The target is a PRC-barrel domain-containing protein from a Syntrophomonadaceae bacterium, possibly just one domain of it. The binding site centers on a short helix and the loop that follows, and the binder is a helical miniprotein of 92 residues.

Target sequence: MKSRRLIGLPVIDQHRGTMLGRVIDIIISPRLQVEGLLIGGRGGKRFLLMDHLTIGQDAILVNDPRGLKKVKNGEHPTRIKDRMGLLVVDRDGRELGVVSDLVVEPESKAVQGIEISSGLIKDFIDGRSEVPLDRVDNIGQETMVLNSEEGQT

Starting binder: MSAEERLKSALESLRKRHKAEGREPSLEEIQALFNDIIRDDTRDEVRAWKKANPEEFERMVAKGSNITAEELIEFMLKVLRWIAEQRKKKKQ

Backbone model:
């Protein structure tokens, strides 16, 4: 699934059937793995670790609401939006496009790949590319470098 | 309901929601609606449009990020109409 599909999902206490809030952002590691979800609701922003949730089809399911923790003042973890739009290049410096999303396996919650946009018209006509995460060699502030792969030329 | 009618309905819903928020739909939001309309089985028909209209494709690519939301919508509708016309020819 595309990771931005998580944005706006209701967060449900599975035991009580109550709504705890909605996903407002995705918190990622430097290597693009999802660490948790930023939840908005009554009482402010909360952080929910991936180990404490289940990704349902139309909701995030939580068995223990004690896993939601307040976001500390001045703490600004890396949000997925901070990595969207990174220029994707290969080792030859060839521009492949920009990062447009992450591909997440819902059961394991592992990021398996990235989605690359080649521009609105090309995306619309040809579709967007997906590359496995093991193709990612280096992640800079403005660029992402992919390893070489057979048939890429 | 045709892919064109579904897109128009989804666009109307998107515009209504954004009027309430005081903003216009982004190009990404519009593209997401098209992705919901275009399935894998329709992708080949979209590629056939490209083969039949190579000059228009290149002109649209050349606009890049300068394309307006209205231009993108008009282009998407044009492609979907072309597909519907090709499907009608096959059934005759």
């Amino acid at each position: 699934m595309k990771s931005r599909r998580l944005i706006g999902l209701p967060v449900i206490d599975q035991h009580r059937g109550t709504m705890l809030g909605r996903v407002i952002d995705i918190i990622i590691s430097p290597r693009l793995q999802v660490e948790g979800l930023l939840i908005g609701g009554r009482g402010g922003k909360r952080f929910l670790l991936m180990d404490h949730l289940t990704i349902g089809q139309d909701a995030i399911l939580v068995n223990d609401p004690r896993g939601l923790k307040k976001v500390k003042n001045g703490e600004h973890p890396t949000r997925i939006k901070d990595r969207m739009g990174l220029l994707v290049v290969d080792r030859d410096g060839r521009e492949l496009g920009v990062v447009s999303d992450l591909v997440v396996e819902p059961e394991s919650k592992a990021v398996q790949g990235i989605e690359i946009s080649s521009g609105l018209i090309k995306d619309f006509i040809d579709g967007r590319s997906e590359v496995p995460l093991d193709r990612v060699d280096n992640i800079g502030q403005e660029t992402m470098v992919l390893n070489s792969e057979e048939g890429q030329t | 309901m045709s892919a064109e009618e579904r897109l128009k309905s989804a666009l109307e819903s998107l515009r209504k929601r954004h009027k309430a928020e005081g903003r216009e739909p982004s190009l990404e939001e519009i593209q997401a609606l098209f992705n919901d309309i275009i399935r894998d089985d329709t992708r080949d028909e979209v590629r056939a449009w490209k083969k039949a209209n190579p000059e228009e494709f290149e002109r649209m690519v050349a606009k890049g990020s300068n394309i307006t939301a209205e231009e993108l919508i008009e282009f998407m509708l044009k492609v979907l109409r072309w597909i519907a016309e090709q499907r009608k020819k096959k059934k005759q």

All structures and outcomes here are computed, and none has been checked by experiment. The target's helix runs from Leu120 to Asp126, and the starting binder covers its Leu120, Ile121, Phe124 and Ile125 with mostly nonpolar side chains. Each round alters the parent, the best design so far, and is compared with it.

## Round 1

As far as predicted binding goes, Ala32→Glu with Phe57→Tyr is beneficial. In the binder's second helix, Ala32 has no steady contact, whereas Glu32 forms a salt bridge with the target's Arg4. In the fourth helix, Tyr57 preserves the ring packing on the target's Ile121 and Ile125 and adds a hydrogen bond to Asp126. Either new polar contact may outweigh a backbone hydrogen bond lost by the binder's Arg43. Both changes are kept.

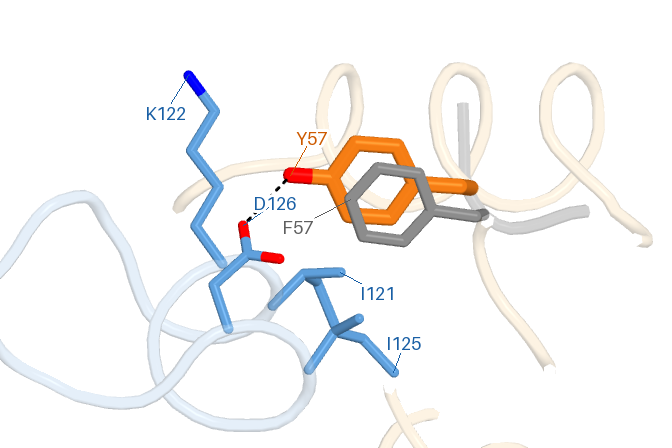
Phe57→Tyr beside the target's Ile121, Ile125 and Asp126, with the old side chain gray, the new one orange and target residues blue. Each close-up shows one of several predicted models, with close polar atoms joined by dashes; the discussion ignores those that don't recur across predictions.

## Round 2

The Lys50→Tyr, Leu72→Phe variant is predicted to bind the target worse. In the parent, Lys50 of the third helix lies against the target's Ile125 and pairs with Asp126, while Leu72 of the fifth grazes Leu120 and Ile121. Tyrosine cannot supply that salt bridge, and phenylalanine needs more room, but the variant cannot be placed reliably enough to tell which matters. The parent stays.

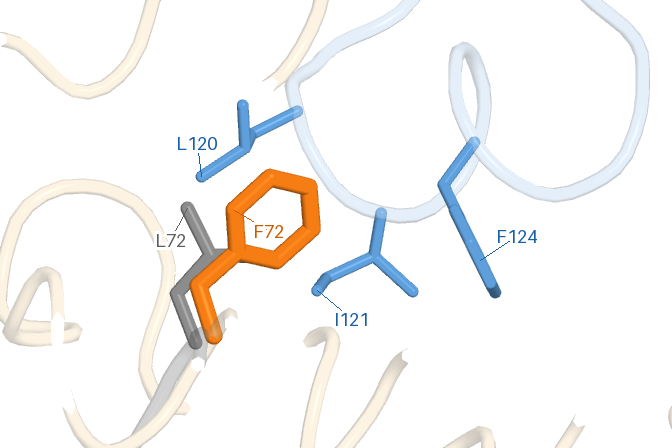
Leu72→Phe near the target's Leu120, Ile121 and Phe124.

## Round 3

The predicted outcome for Asn35→Leu with Ser65→Asp is a gain over the parent. Neither original residue touches the target steadily. Leu35, in the second helix, now rests on the target's Asp123 and Arg128, a reminder that charged side chains also offer carbon atoms to pack against. Asp65, in a loop, only brushes Leu120. The binder's Gln31 and Arg43 gain backbone hydrogen bonds, and its Ile38 reaches the target's Phe124. Both changes are carried forward.

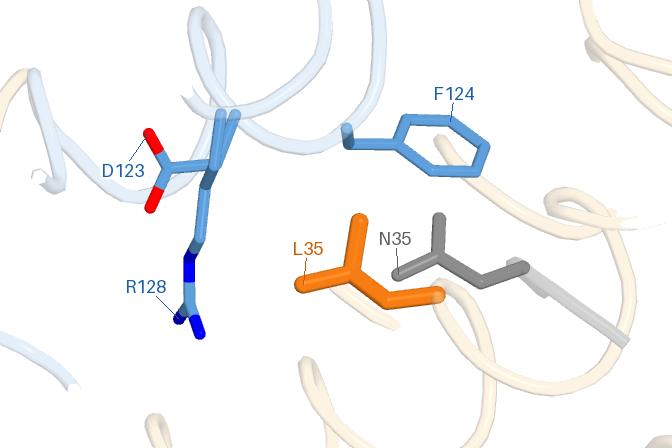
Asn35→Leu with the target's Asp123, Phe124 and Arg128.

## Round 4

When introduced into this binder, Leu27→Met and Asp65→Asn have little net effect on modelled binding. Met27, in the second helix, loosens the packing on the target's Leu120, and Asn65 loses its faint contact there. The binder's Leu72 settles against Leu120, perhaps compensating. Neither change is adopted.

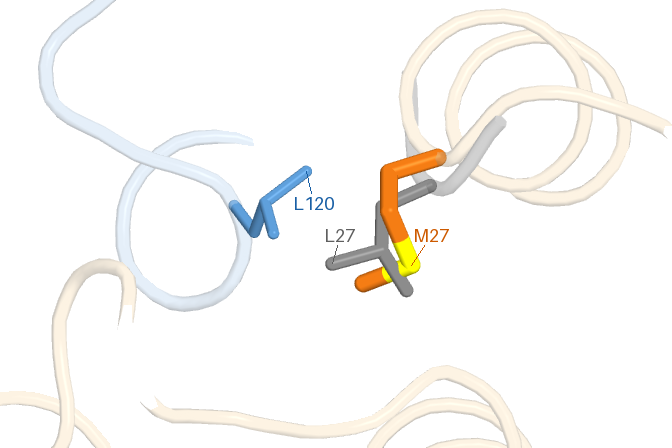
Leu27→Met next to the target's Leu120.

## Round 5

In silico, the combination of Glu28→Trp, Arg43→Phe and Phe75→Tyr should greatly lower affinity. No dependable pose emerges, so only the parent offers clues. There Glu28 skims the target's Leu120, Arg43 hydrogen-bonds to the backbone of Phe124 and Ile125, and Phe75 nestles among Ile121, Phe124 and Ile125. Phe43 cannot make those bonds, and Tyr75 may bury a hydroxyl without a partner. All are discarded.

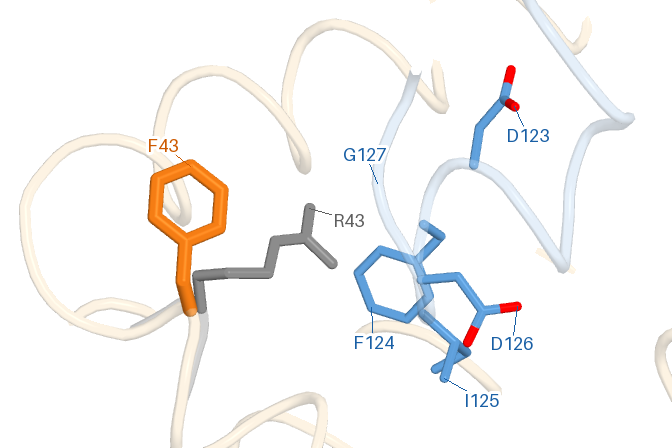
Arg43→Phe, with the variant laid onto the parent's pose, beside target residues Asp123 through Gly127.

## Round 6

For predicted binding, Phe34→Trp with Arg43→Lys is detrimental. Trp34, in the second helix, still packs on the target's Phe124 and adds a hydrogen bond to its backbone. Lys43, however, keeps arginine's charge without its backbone bonds, and the binder's Tyr57 loses its bond to Asp126. The new bond apparently fails to repay these losses, and the parent stands.

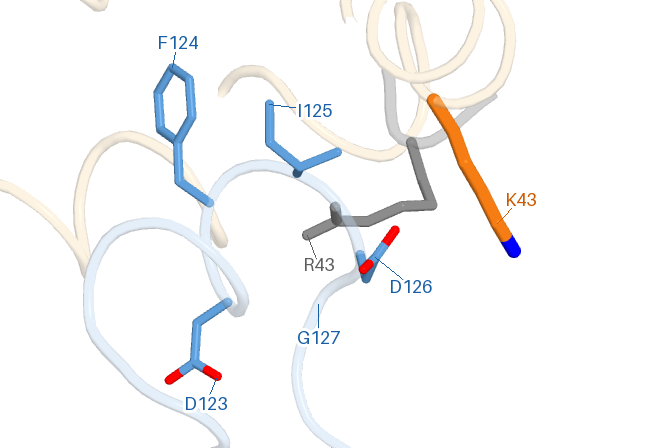
Arg43→Lys alongside target residues Asp123 through Gly127.

## Round 7

The Val61→Pro, Ile67→Phe variant is expected to bind far worse. The parent's Val61 sits in the fourth helix against the target's Ile121 and Lys122, and Ile67, in a loop, lightly touches Leu120 and Ile121. Proline lacks the amide hydrogen that helical bonding uses and may distort this helix, although the variant's pose is too uncertain to confirm it. Neither change is kept.

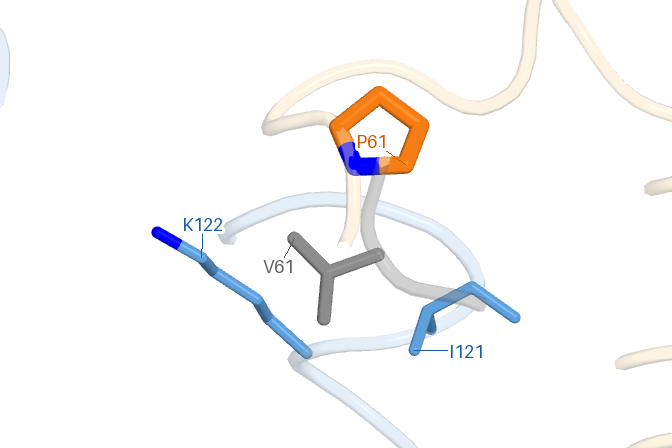
Val61→Pro by the target's Ile121 and Lys122.

## Round 8

Against the parent, Glu32→Pro with Arg43→Leu is a predicted loss. Glu32, by now paired with the target's Arg128, gives way to a proline that makes no steady contact and may strain the helix. Leu43 trades backbone hydrogen bonds for a glancing touch on Ile125, and the binder's Gln31 loses its bond to Leu120. Polar contacts disappear with little in return, and the parent remains.

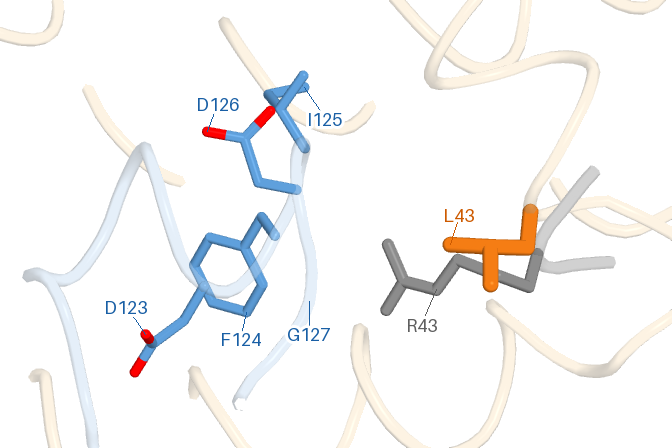
Arg43→Leu near target residues Asp123 through Gly127.

## Round 9

Introducing Glu28→Arg and Gln31→Val greatly improves modelled binding. Both lie in the second helix. Where Glu28 only grazed the target's Leu120, Arg28 reaches the backbone of Ser100 and hydrogen-bonds to it, despite the like charge of Arg128 nearby. Val31 gives up glutamine's bonds to Leu120, Asp123 and Arg128 and packs on Leu120 and Asp123.

The binder's Glu32 also packs on the target's Arg128, and its Asp36 gains a salt bridge to Arg4, so the benefit may come from a better fit along the whole helix. This variant becomes the parent.

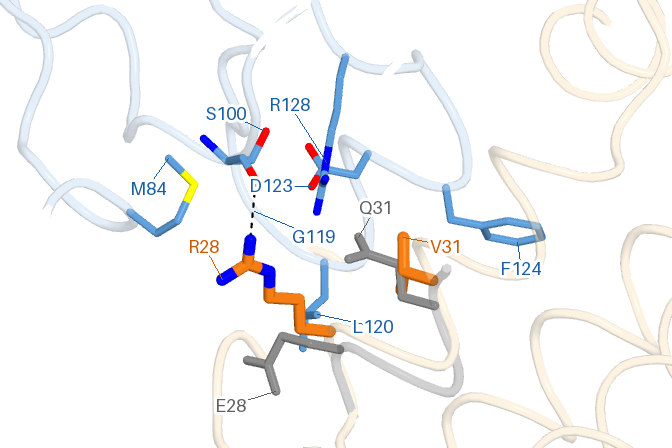
Gln31→Val and Glu28→Arg among the target's Ser100, Leu120, Asp123 and Arg128.

## Round 10

By calculation, His18→Ala, Glu32→Gln and Val61→Ala together should lower affinity. Position 18, in the first helix, has no steady contact either way. Neutral Gln32 forfeits the salt bridge to the target's Arg128 and lies on Leu120 instead, while the shorter Ala61 keeps Lys122 but loses Ile121. The binder shifts, bringing its first helix against the target and drawing Leu27 and Val31 off Leu120. The changes are dropped.

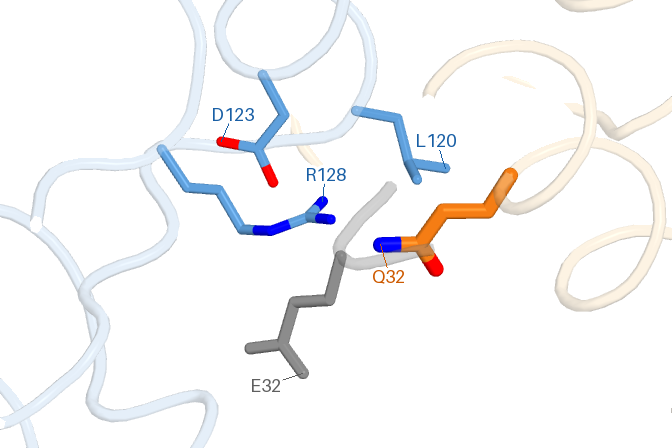
Glu32→Gln, with the parent laid onto the new pose, beside the target's Leu120, Asp123 and Arg128.

## Round 11

In terms of expected binding, Leu27→Met with Leu72→Gln is strongly detrimental. Met27 again loosens its hold on the target's Leu120. Gln72 packs there, where Leu72 only brushed Ile121, and so puts a polar amide against a nonpolar surface. Since Met27 was tolerated in round 4, glutamine is the likelier culprit, though the parent has changed since then. Both are set aside.

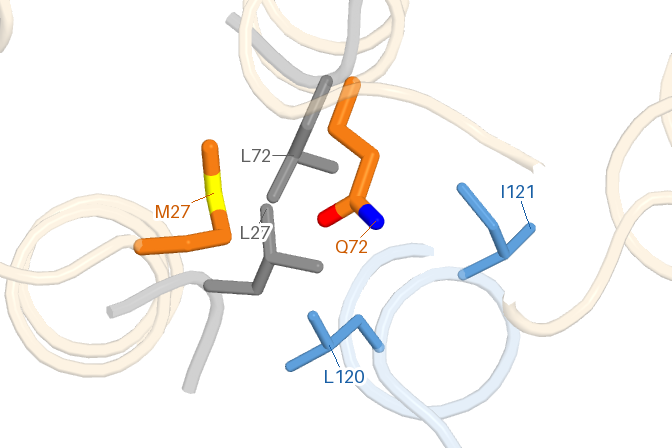
Leu72→Gln and Leu27→Met around the target's Leu120 and Ile121.

## Round 12

The Phe34→Gln, Lys91→Gly variant is predicted to bind worse. Position 91, near the binder's end, has no steady target contact before or after. Gln34 still lies on the target's Phe124, but a flexible polar side chain is plausibly a poorer partner for that ring than another ring is. The binder's Val31 also slips off Asp123. The parent is retained.

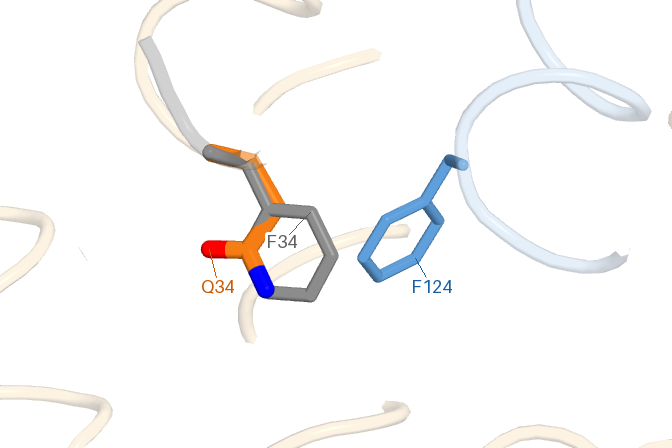
Phe34→Gln against the target's Phe124.

## Round 13

The computed outcome for Arg28→Asn, Phe34→Leu and Lys50→Gln is a large loss. Asn28 hydrogen-bonds to the target's Arg128 instead of Ser100, and Leu34 meets Phe124 without an aromatic ring. Gln50 stays on Ile125 but cannot form the salt bridge to Asp126, which the binder's Arg47 takes over. The binder's Val31, Glu32 and Leu35 all lose some packing, suggesting a poorly seated second helix. None of the changes survives.

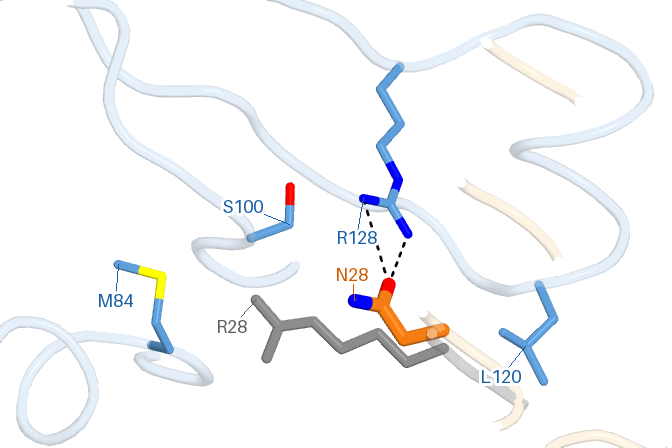
Arg28→Asn with the target's Ser100, Leu120 and Arg128.

## Round 14

Introduced together, Phe34→Tyr, Arg43→Gly and Val79→Tyr improve predicted binding. Tyr34 keeps a ring on the target's Phe124, and Tyr79, in the fifth helix, covers Ile125 as well as the Phe124 that valine touched. Gly43 makes no steady contact, but the binder's Arg39 now hydrogen-bonds to the backbone of Ile125. The earlier replacements of Arg43 gained no such substitute, which suggests that the bond matters more than which residue donates it. All three changes enter the parent.

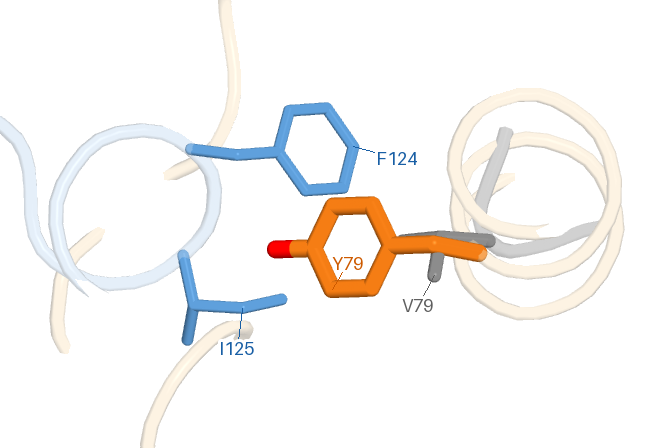
Val79→Tyr beside the target's Phe124 and Ile125.

## Round 15

In the model, Arg28→Glu with Asp36→Glu should reduce affinity. Returning to Glu28 removes a positive charge near the target's Arg128, yet the glutamate forms no salt bridge and merely skims Leu120. Glu36 keeps the salt bridge to Arg4 but loses aspartate's packing on Arg5, and the binder's Glu32 no longer packs on Arg128. Fit may count for more than charge here. The parent is unchanged.

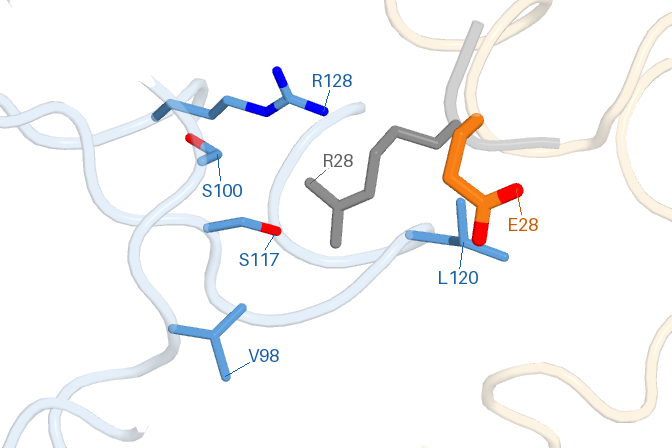
Arg28→Glu near the target's Ser100, Leu120 and Arg128.

## Round 16

Where predicted binding is concerned, Leu27→Phe with Tyr79→Trp is highly detrimental. In the parent, Leu27 rests on the target's Leu120 and Tyr79 on Phe124 and Ile125. Larger side chains could overfill either spot, but without a trustworthy pose this remains a guess. Both changes are rejected.

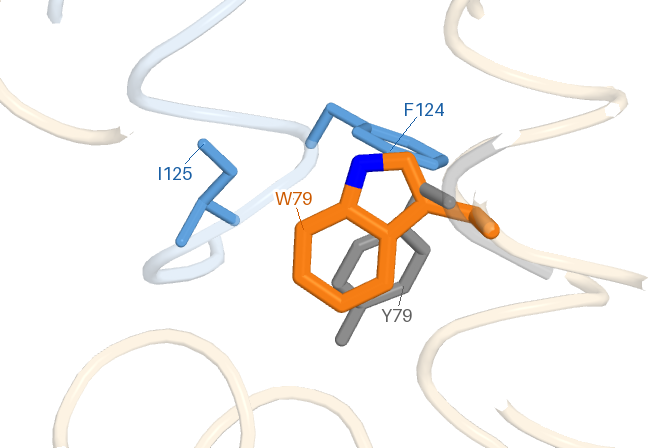
Tyr79→Trp by the target's Phe124 and Ile125.

## The resulting design

The best design is the one from round 14. It has a confidently modelled interface and is predicted to bind far better than the starting binder, from which it differs by Glu28→Arg, Gln31→Val, Ala32→Glu, Phe34→Tyr, Asn35→Leu, Arg43→Gly, Phe57→Tyr, Ser65→Asp and Val79→Tyr.

Final binder: MSAEERLKSALESLRKRHKAEGREPSLREIVELYLDIIRDDTGDEVRAWKKANPEEYERMVAKGDNITAEELIEFMLKYLRWIAEQRKKKKQ

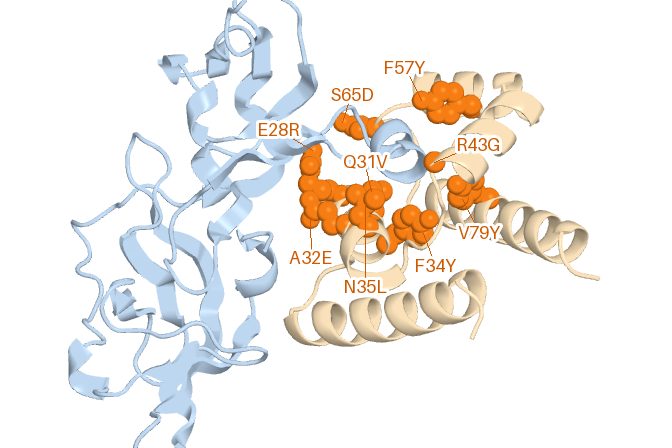
The whole final complex, with the target pale blue, the binder pale orange and side chains that differ from the start as orange spheres.

The predictions favor a close nonpolar cover over the target's Leu120, Ile121, Phe124 and Ile125. On the binder, that means aliphatic side chains at 27, 31, 46 and 61, methionines at 60 and 76, and aromatic rings at 34, 49, 57, 75 and 79, with phenylalanine or tyrosine preferred at 34. Leu35 extends the packing to the target's Asp123 and Arg128.

Around this core, the models favor acidic binder residues at 32 and 36 facing the target's Arg4 and Arg128, Lys50 and Tyr57 engaging Asp126, and an arginine able to reach the backbone around Ile125. Arginine is also favored at binder position 28, although its bond to the target's Ser100 is absent from the final model, leaving the reason unclear.

Because changes always came in groups, the cautions are inferences. The predictions discourage prolines in the contacting helices, removing the charge at binder positions 32 or 50, glutamine at 34 or 72, and extra bulk at 27, 72 or 75, or beyond tyrosine at 79.